Scientist: An isoleucine sits just beyond a run of acidic residues in our target, a DUF1292 domain-containing protein from Halothiobacillus, and a nanobody is modelled against it.

The target sequence is: MTMASKILSIMPADDWYALISDEDEGIGYEPLTCFALVQTEEEGVLSTEVRPMVWADTAVMFADEIEGFMDLERIEEIGDDDDFDLDEEEQ

The starting nanobody is: EVQLVESGGGLVQPGGSLTLSCAASGFSVSRALTAWYRQAPGKKRELVAFILVSGRIKYMDSVKGRFTISRDNAKNSVYLQMNSLRAEDTAVYYCAAITPSQSFQSWGQGTLVTVSS

Co-folded model of the target and the binder:
Amino acid sequence: MTMASKILSIMPADDWYALISDEDEGIGYEPLTCFALVQTEEEGVLSTEVRPMVWADTAVMFADEIEGFMDLERIEEIGDDDDFDLDEEEQ
Amino acid sequence: EVQLVESGGGLVQPGGSLTLSCAASGFSVSRALTAWYRQAPGKKRELVAFILVSGRIKYMDSVKGRFTISRDNAKNSVYLQMNSLRAEDTAVYYCAAITPSQSFQSWGQGTLVTVSS
């Protein structure tokens, strides 16, 4: 089996997002599925790197290969145990 | 209800300065990615500058050193200070914002900046 790269392991990516720019919609957030440790072989030389992955449409993809990928950002929710309370507006 | 209202656009001579303001309501600018875009006549809308939730800032190359984006969390507002203006900066400028809970950016209605002699 000939592979340019393969995933060695995956790691949690809670609260991490990929920033993806779309020409019509602007910048969007896509939550990461995981970080993956990826091994790449080129001419018999092995290297590894950690890469972000997202669920896009019907496939899990490397976020840094998506057209429009700009950056990663971690955004922690504060007081998020109350997710079922949607009407906190003062009006 | 998320709202963004731009102001501060106008006519200015080349080399002049202008400050655009964006008043936000329905969300906190400190918990959103906020951005300025512009659209010149006959051209596609393009990103000018943005501030991440973390506060990290990025500019398009042609405005770097001339434009400064900032936010004031207490006033829930975002600003674009434009200096050394050129005719090529003529465009409608849009404020935009997005939080992780949104599918797409929320947009203001735009403010026109005209740089002309």
């Amino acid at each position: 089996m000939t592979m340019a790269s393969k995933i060695l392991s995956i790691m949690p990516a809670d609260d991490w997002y990929a920033l993806i720019s779309d020409e019509d919609e602007g910048i969007g957030y896509e939550p990461l599925t995981c970080f993956a440790l990826v091994q790449t072989e080129e001419e018999g030389v092995l290297s590894t790197e950690v890469r972000p992955m997202v669920w896009a449409d019907t496939a899990v993809m490397f976020a840094d290969e998506i057209e429009g990928f700009m950056d990663l950002e971690r955004i922690e929710e504060i007081g998020d145990d109350d997710d079922f309370d949607l009407d906190e507006e003062e009006q | 209800e998320v709202q963004l209202v731009e102001s501060g656009g106008g006519l200015v001579q080349p080399g002049g300065s202008l400050t655009l303001s964006c008043a936000a309501s329905g969300f906190s600018v400190s918990r959103a990615l906020t951005a300025w875009y512009r659209q010149a006549p006959g051209k596609k809308r393009e990103l000018v500058a943005f501030i991440l939730v973390s506060g990290r800032i990025k500019y398009m190359d042609s405005v770097k050193g001339r434009f400064t984006i900032s936010r004031d969390n207490a006033k829930n507002s975002v600003y674009l200070q434009m200096n050394s203006l050129r005719a090529e900066d003529t465009a409608v400028y849009y404020c935009a914002a997005i939080t992780p809970s949104q599918s797409f950016q929320s947009w203001g209605q735009g403010t026109l900046v005209t740089v002309s002699s």

Numbering runs sequentially along each chain, not by an antibody scheme. What surrounds that isoleucine?

Colleague: Every structure and outcome here is computed from models of the complex, not measured. Target Ile27 forms a hydrophobic patch with Leu19, Tyr29 and Met70, covered by binder Leu33 in CDR1, Phe50 in CDR2 and part of CDR3. On either side, binder Lys44 pairs with target Glu23, and binder Arg56 with target Asp71. Each variant carries substitutions in the nanobody and is compared with the parent, the best design so far.

Scientist: What does Leu33→Lys + Leu52→Tyr do?

Colleague: It is predicted to diminish binding sharply. Leu33 lies against target Leu19, Ile27 and Tyr29, and Leu52, in CDR2, against target Glu73. The variant has no reliable pose. Burying a charge in the hydrophobic patch is a plausible cost, though the tyrosine may contribute.

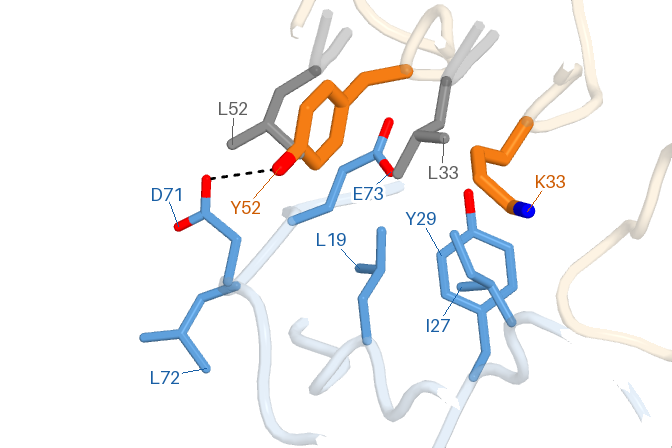
Leu33→Lys + Leu52→Tyr near target Leu19, Ile27, Tyr29 and Glu73, with old side chains gray, new ones orange and target residues blue. Each close-up shows one of several predicted models, with close polar atoms joined by dashes; a bond that most other predictions lack is treated as absent in the text.

Scientist: And Leu33→Phe + Arg56→Lys?

Colleague: The score is about level, so the parent stays. Phenylalanine keeps leucine's partners and adds target Met70, while lysine preserves the CDR2 salt bridge to target Asp71. Binder Arg31 gains contacts, but framework Tyr37 and Arg45 lose hydrogen bonds to the target backbone, so gains and losses may cancel.

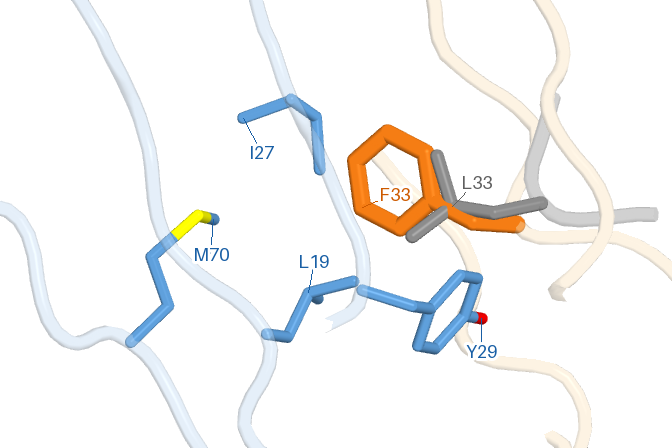
Leu33→Phe beside target Leu19, Ile27, Tyr29 and Met70.

Scientist: How about Gln105→Phe, in CDR3?

Colleague: It underperforms in silico. Glutamine rests on target Gly26 and Ile27 and hydrogen-bonds to the Ile27 backbone. The variant cannot be placed with confidence, but phenylalanine's side chain cannot make that bond, and a rigid ring may fit poorly against the strand.

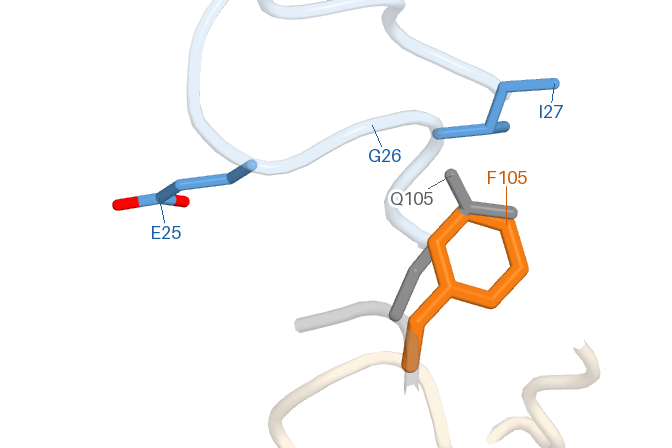
Gln105→Phe beside target Glu25, Gly26 and Ile27.

Scientist: What happens with Leu33→Lys + Thr99→Ser?

Colleague: This is expected to be a far weaker binder, and no dependable pose emerges. Thr99, in CDR3, only grazes target Tyr29, whereas Leu33 sits in the hydrophobic patch. Both variants with Lys33 fare badly, which casts suspicion on the lysine without isolating it.

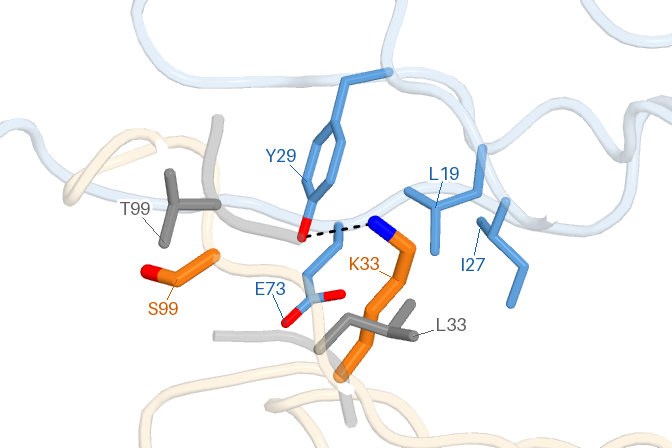
Leu33→Lys + Thr99→Ser near target Leu19, Ile27 and Tyr29.

Scientist: And Arg31→Trp + Gln105→Tyr?

Colleague: That pair is inferior by the score. Arg31, in CDR1, only brushes target Ile78, while Gln105 has its backbone hydrogen bond to lose. The new contacts are too uncertain to read. A ring at 105 may again be the trouble, although the tryptophan could share the blame.

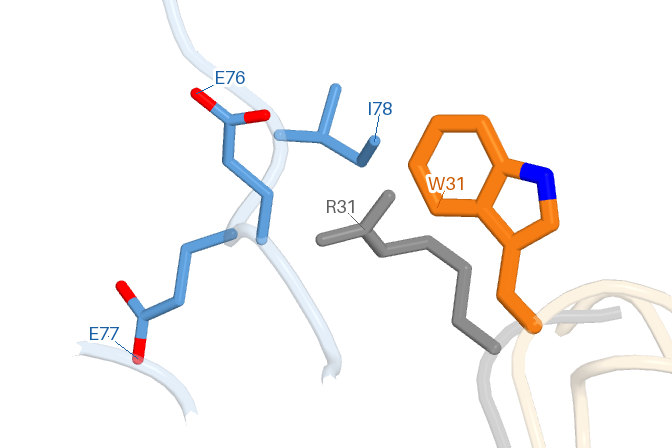
Arg31→Trp near target Glu76, Glu77 and Ile78.

Scientist: What about Phe50→Val + Val53→Lys, both in CDR2?

Colleague: The modelled interface deteriorates severely, leaving no trustworthy pose. Phe50 covers target Ile27 and Met70. Val53 touches target Glu73 and Ile75, and its backbone hydrogen-bonds to Glu73. Shrinking the ring probably leaves a gap, and lysine may suit the nonpolar Ile75 poorly, but the effects cannot be separated.

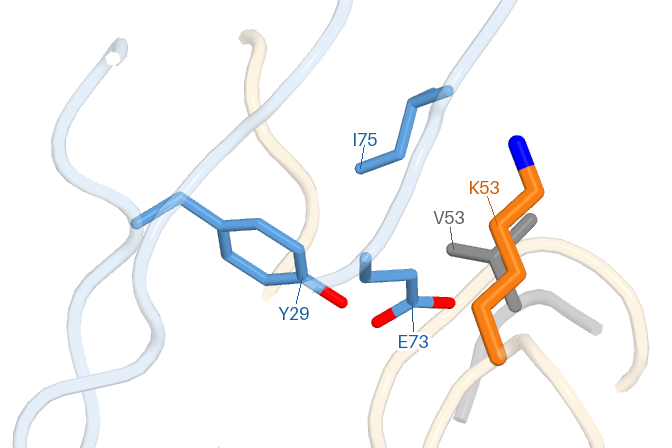
Val53→Lys beside target Tyr29, Glu73 and Ile75.

Scientist: How does Leu33→Trp + Arg56→Asp fare?

Colleague: Predicted binding hardly moves, and neither substitution is kept. Tryptophan still meets target Leu19, Ile27 and Tyr29, and binder Ile98 now reaches Ile27. Aspartate gives up the salt bridge to target Asp71, and several polar framework contacts disappear too. Extra hydrophobic burial might compensate.

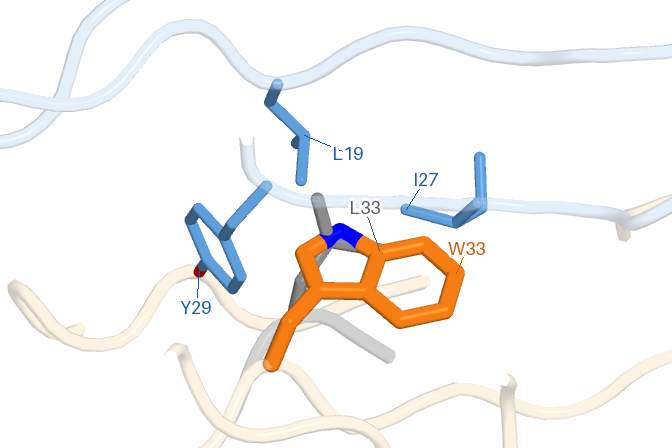
Leu33→Trp against target Leu19, Ile27 and Tyr29.

Scientist: And Leu52→Met alone?

Colleague: It is predicted to boost binding, and becomes the parent. Methionine keeps the contact with target Glu73 and also reaches target Leu19, while binder Lys58 gains a hydrogen bond to the backbone of target Met70. The longer, flexible side chain seems to extend coverage of the hydrophobic patch.

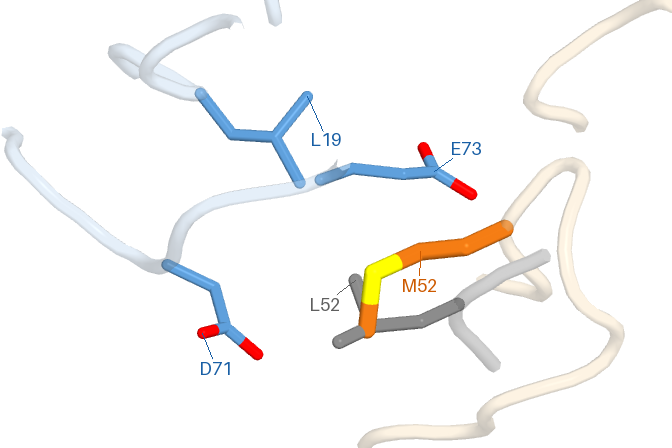
Leu52→Met beside target Leu19, Asp71 and Glu73.

Scientist: What comes of Arg56→Lys + Ile98→Val?

Colleague: This variant outperforms the parent in silico, so both substitutions carry forward. Lysine retains the salt bridge to target Asp71, and valine, in CDR3, still touches target Tyr29. Binder Arg45 and Gln105 actually lose their hydrogen bonds to the target backbone, so the contacts do not explain the gain.

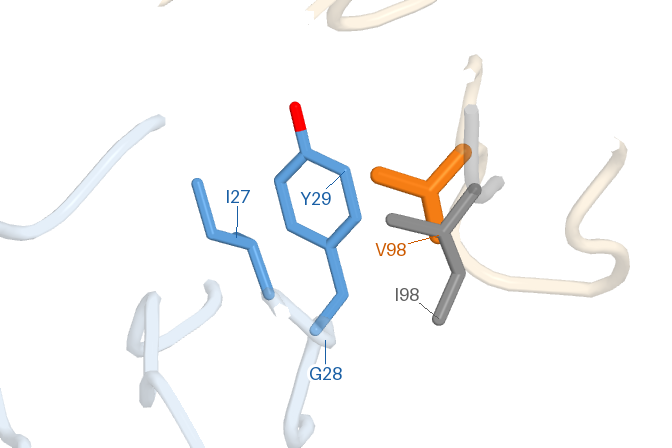
Ile98→Val near target Ile27, Gly28 and Tyr29.

Scientist: And Val98→Asn + Ser101→Gln?

Colleague: A weaker binder is expected. Asparagine trades valine's contact with target Tyr29 for a hydrogen bond to the backbone of target Ile27. Position 101, also in CDR3, has no lasting contact either way. The new bond may not repay the lost packing and the cost of stripping water from an amide.

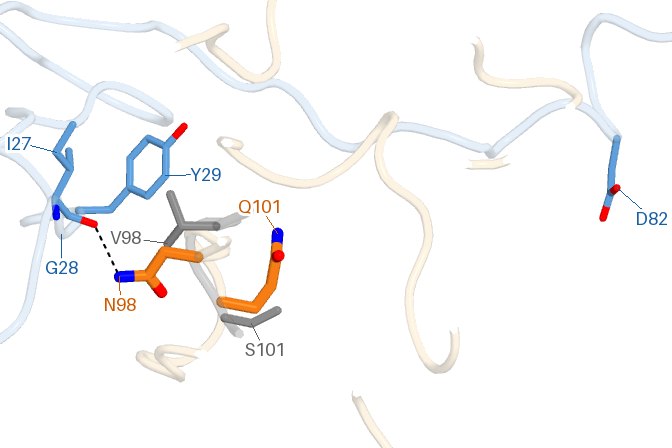
Val98→Asn + Ser101→Gln with target Ile27, Gly28, Tyr29 and Asp82.

Scientist: What does Leu33→Ile do?

Colleague: It is far inferior by the score. Isoleucine touches the same target Leu19, Ile27 and Tyr29, and binder Gln105 even regains its hydrogen bond, so the contacts offer no explanation. Perhaps branching next to the backbone fits badly here, since leucine, phenylalanine and tryptophan all branch farther out.

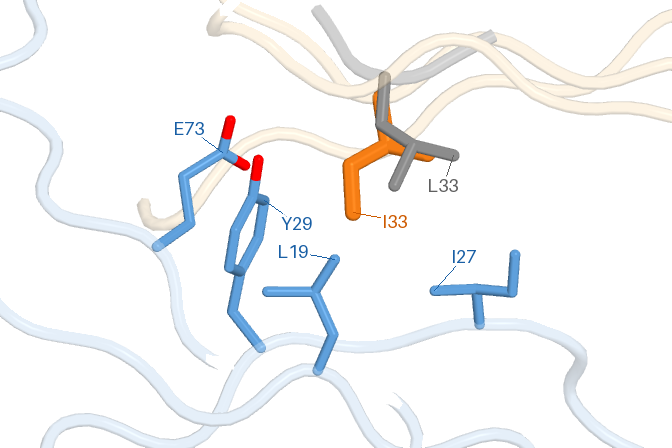
Leu33→Ile against target Leu19, Ile27, Tyr29 and Glu73.

Scientist: How about Ile57→Arg, in CDR2?

Colleague: It ties with the parent in silico and is not kept. Neither side chain holds a contact with the target, which probably explains why an added positive charge does little even against this acidic protein. Elsewhere, binder Leu47 loses touch with target Met70.

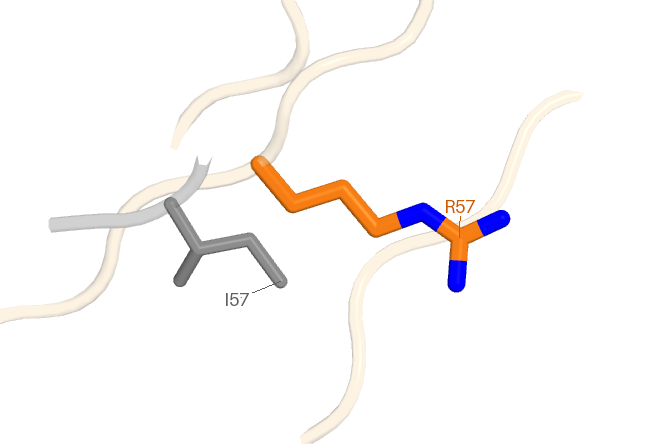
Ile57→Arg, with no target residue close enough to be drawn.

Scientist: And Pro100→Leu, in CDR3?

Colleague: Expected binding is much the same, so proline stays. Both residues lie against target Tyr17, Tyr29 and Ile75, suggesting that the proline ring is not essential. Binder Arg31 and Phe104 gain contacts and Lys58 loses one, to no clear net effect.

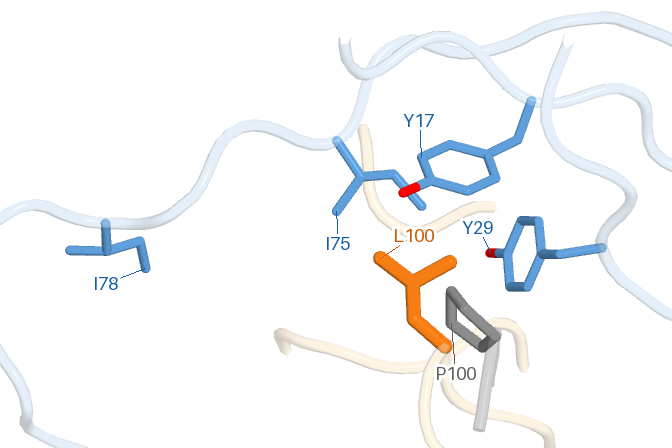
Pro100→Leu among target Tyr17, Tyr29, Ile75 and Ile78.

Scientist: What about Gln102→Met + Gln105→Met?

Colleague: The modelled interface improves, making this the parent. Gln105 had no stable contact in the previous parent, whereas Met105 settles on target Gly26 and Ile27. Nearby, binder Lys44, Arg45 and Phe104 gain contacts with target Glu23, Asp24 and Glu25, respectively. Position 102 engages nothing steadily before or after, so Met105 is the likelier contributor, though the pair does not prove it.

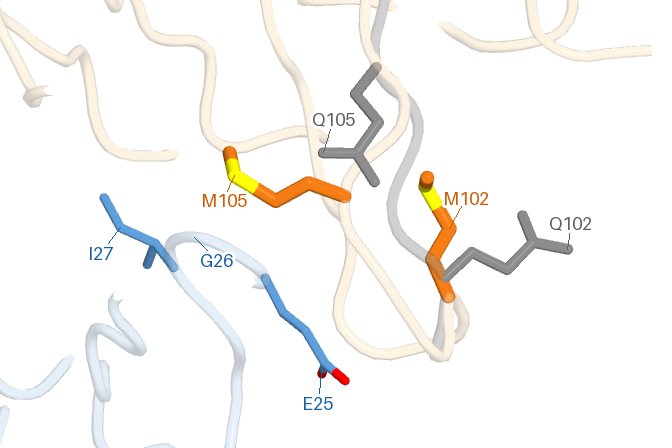
Gln102→Met + Gln105→Met with target Glu25, Gly26 and Ile27, the old binder laid onto the new pose.

Scientist: How does Arg31→Gln + Leu33→Pro compare?

Colleague: It underperforms badly in silico. Glutamine loses arginine's contact with target Ile78, and proline keeps target Tyr29 but lets go of Leu19 and Ile27. Binder Val98 also slips off Tyr29, and new CDR2 contacts evidently do not compensate. Proline probably leaves the patch underfilled and may distort the backbone.

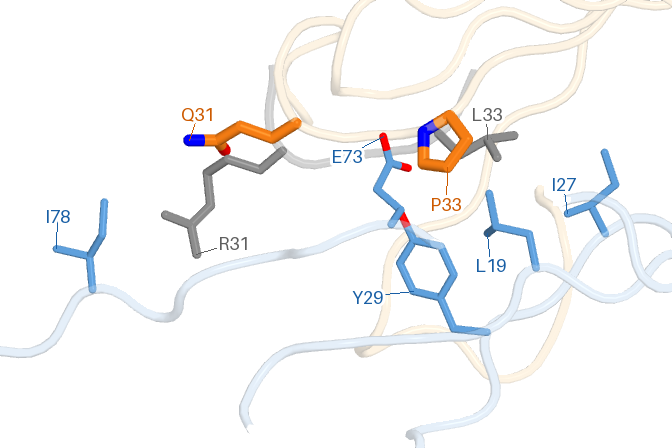
Arg31→Gln + Leu33→Pro near target Leu19, Ile27, Tyr29 and Ile78.

Scientist: And Lys56→Arg + Met105→Gln, restoring two starting residues?

Colleague: Together they are predicted to diminish binding. Arginine still pairs with target Asp71, and glutamine keeps methionine's partners while adding a hydrogen bond to the backbone of target Ile27. Binder Ser54 gains a hydrogen bond and Arg45 loses one. These contacts do not account for the decline, but the result supports keeping Lys56 and Met105 together.

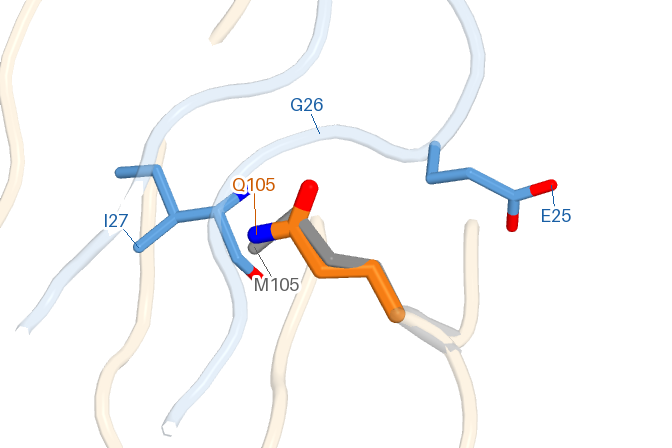
Met105→Gln beside target Glu25, Gly26 and Ile27, the old binder laid onto the new pose.

Scientist: What happens with Val98→Thr + Phe104→Arg?

Colleague: The modelled interface holds steady, and the parent remains. Threonine, shaped much like valine, keeps the contact with target Tyr29. Phe104 leans on target Glu25, whereas arginine only skims it and forms no salt bridge despite the opposite charge.

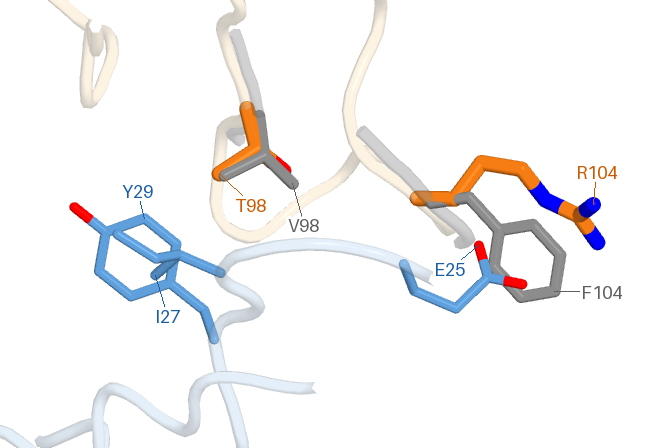
Val98→Thr + Phe104→Arg near target Glu25, Ile27 and Tyr29.

Scientist: And Val98→Ile alone?

Colleague: The score barely distinguishes them, so valine stays. Both touch target Tyr29. This hints that the earlier gain from Arg56→Lys + Ile98→Val owed more to lysine, although the parent has since changed, and Lys56 brought no net gain alongside Phe33.

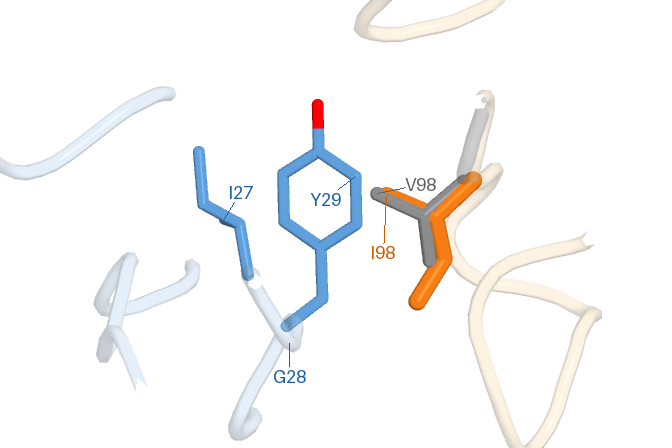
Val98→Ile near target Ile27, Gly28 and Tyr29, the old binder laid onto the new pose.

Scientist: What about Pro100→Ala + Phe104→Leu?

Colleague: Predicted binding is essentially unchanged, and the parent is retained. Alanine keeps target Tyr17 but no longer reaches Tyr29 or Ile75. Leucine takes over the contact with target Glu25, while binder Lys44 stops resting against target Glu23. The lost contacts appear dispensable in this combination.

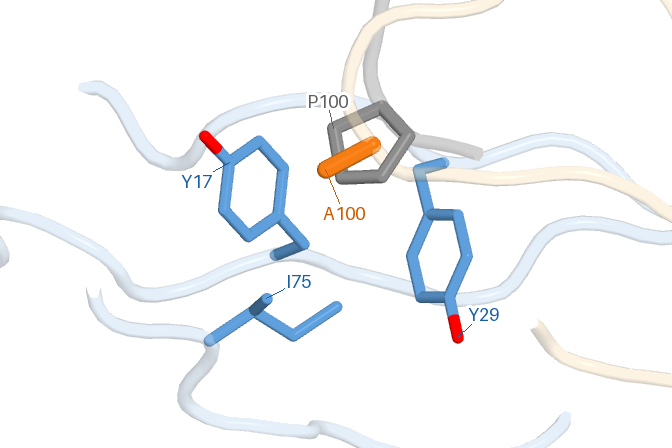
Pro100→Ala beside target Tyr17, Tyr29 and Ile75.

Scientist: Which design comes out best overall?

Colleague: The one carrying Leu52→Met + Arg56→Lys + Ile98→Val + Gln102→Met + Gln105→Met. It is expected to be a far stronger binder than the start, with moderate confidence in its modelled interface.

Its sequence is: EVQLVESGGGLVQPGGSLTLSCAASGFSVSRALTAWYRQAPGKKRELVAFIMVSGKIKYMDSVKGRFTISRDNAKNSVYLQMNSLRAEDTAVYYCAAVTPSMSFMSWGQGTLVTVSS

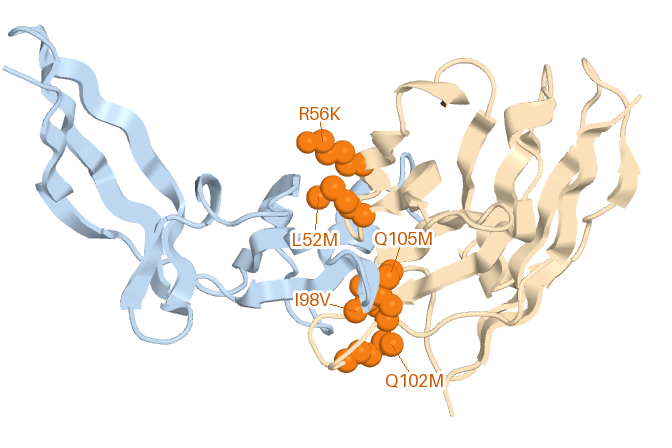
The whole final complex, with the target pale blue, the binder pale orange and side chains that differ from the start as orange spheres.

Scientist: So what does this target want from a binder?

Colleague: The predictions favor well-fitted hydrophobic cover for target Leu19, Ile27, Tyr29 and Met70. On the binder, that means leucine at 33, where aromatic rings are tolerated in paired substitutions, along with Phe50 and a flexible methionine at 52. Valine, isoleucine or threonine at 98 can meet target Tyr29. Around that core, they favor binder Met105 along target Gly26 and Ile27 together with Lys56 facing target Asp71. The best design also has backbone hydrogen bonds from binder Val53 and Ser54 to target Glu73, and salt bridges from binder Lys44 and Lys58 to target Glu23 and Asp71.

Binder positions 57, 100 and 104 look permissive. The predictions argue against isoleucine at 33 and phenylalanine at 105. From paired substitutions, they also disfavor lysine or proline at 33, tyrosine at 105, asparagine at 98, and valine at 50 with lysine at 53. An extra hydrogen bond is a poor guide on its own, since several variants gain one and still underperform in silico.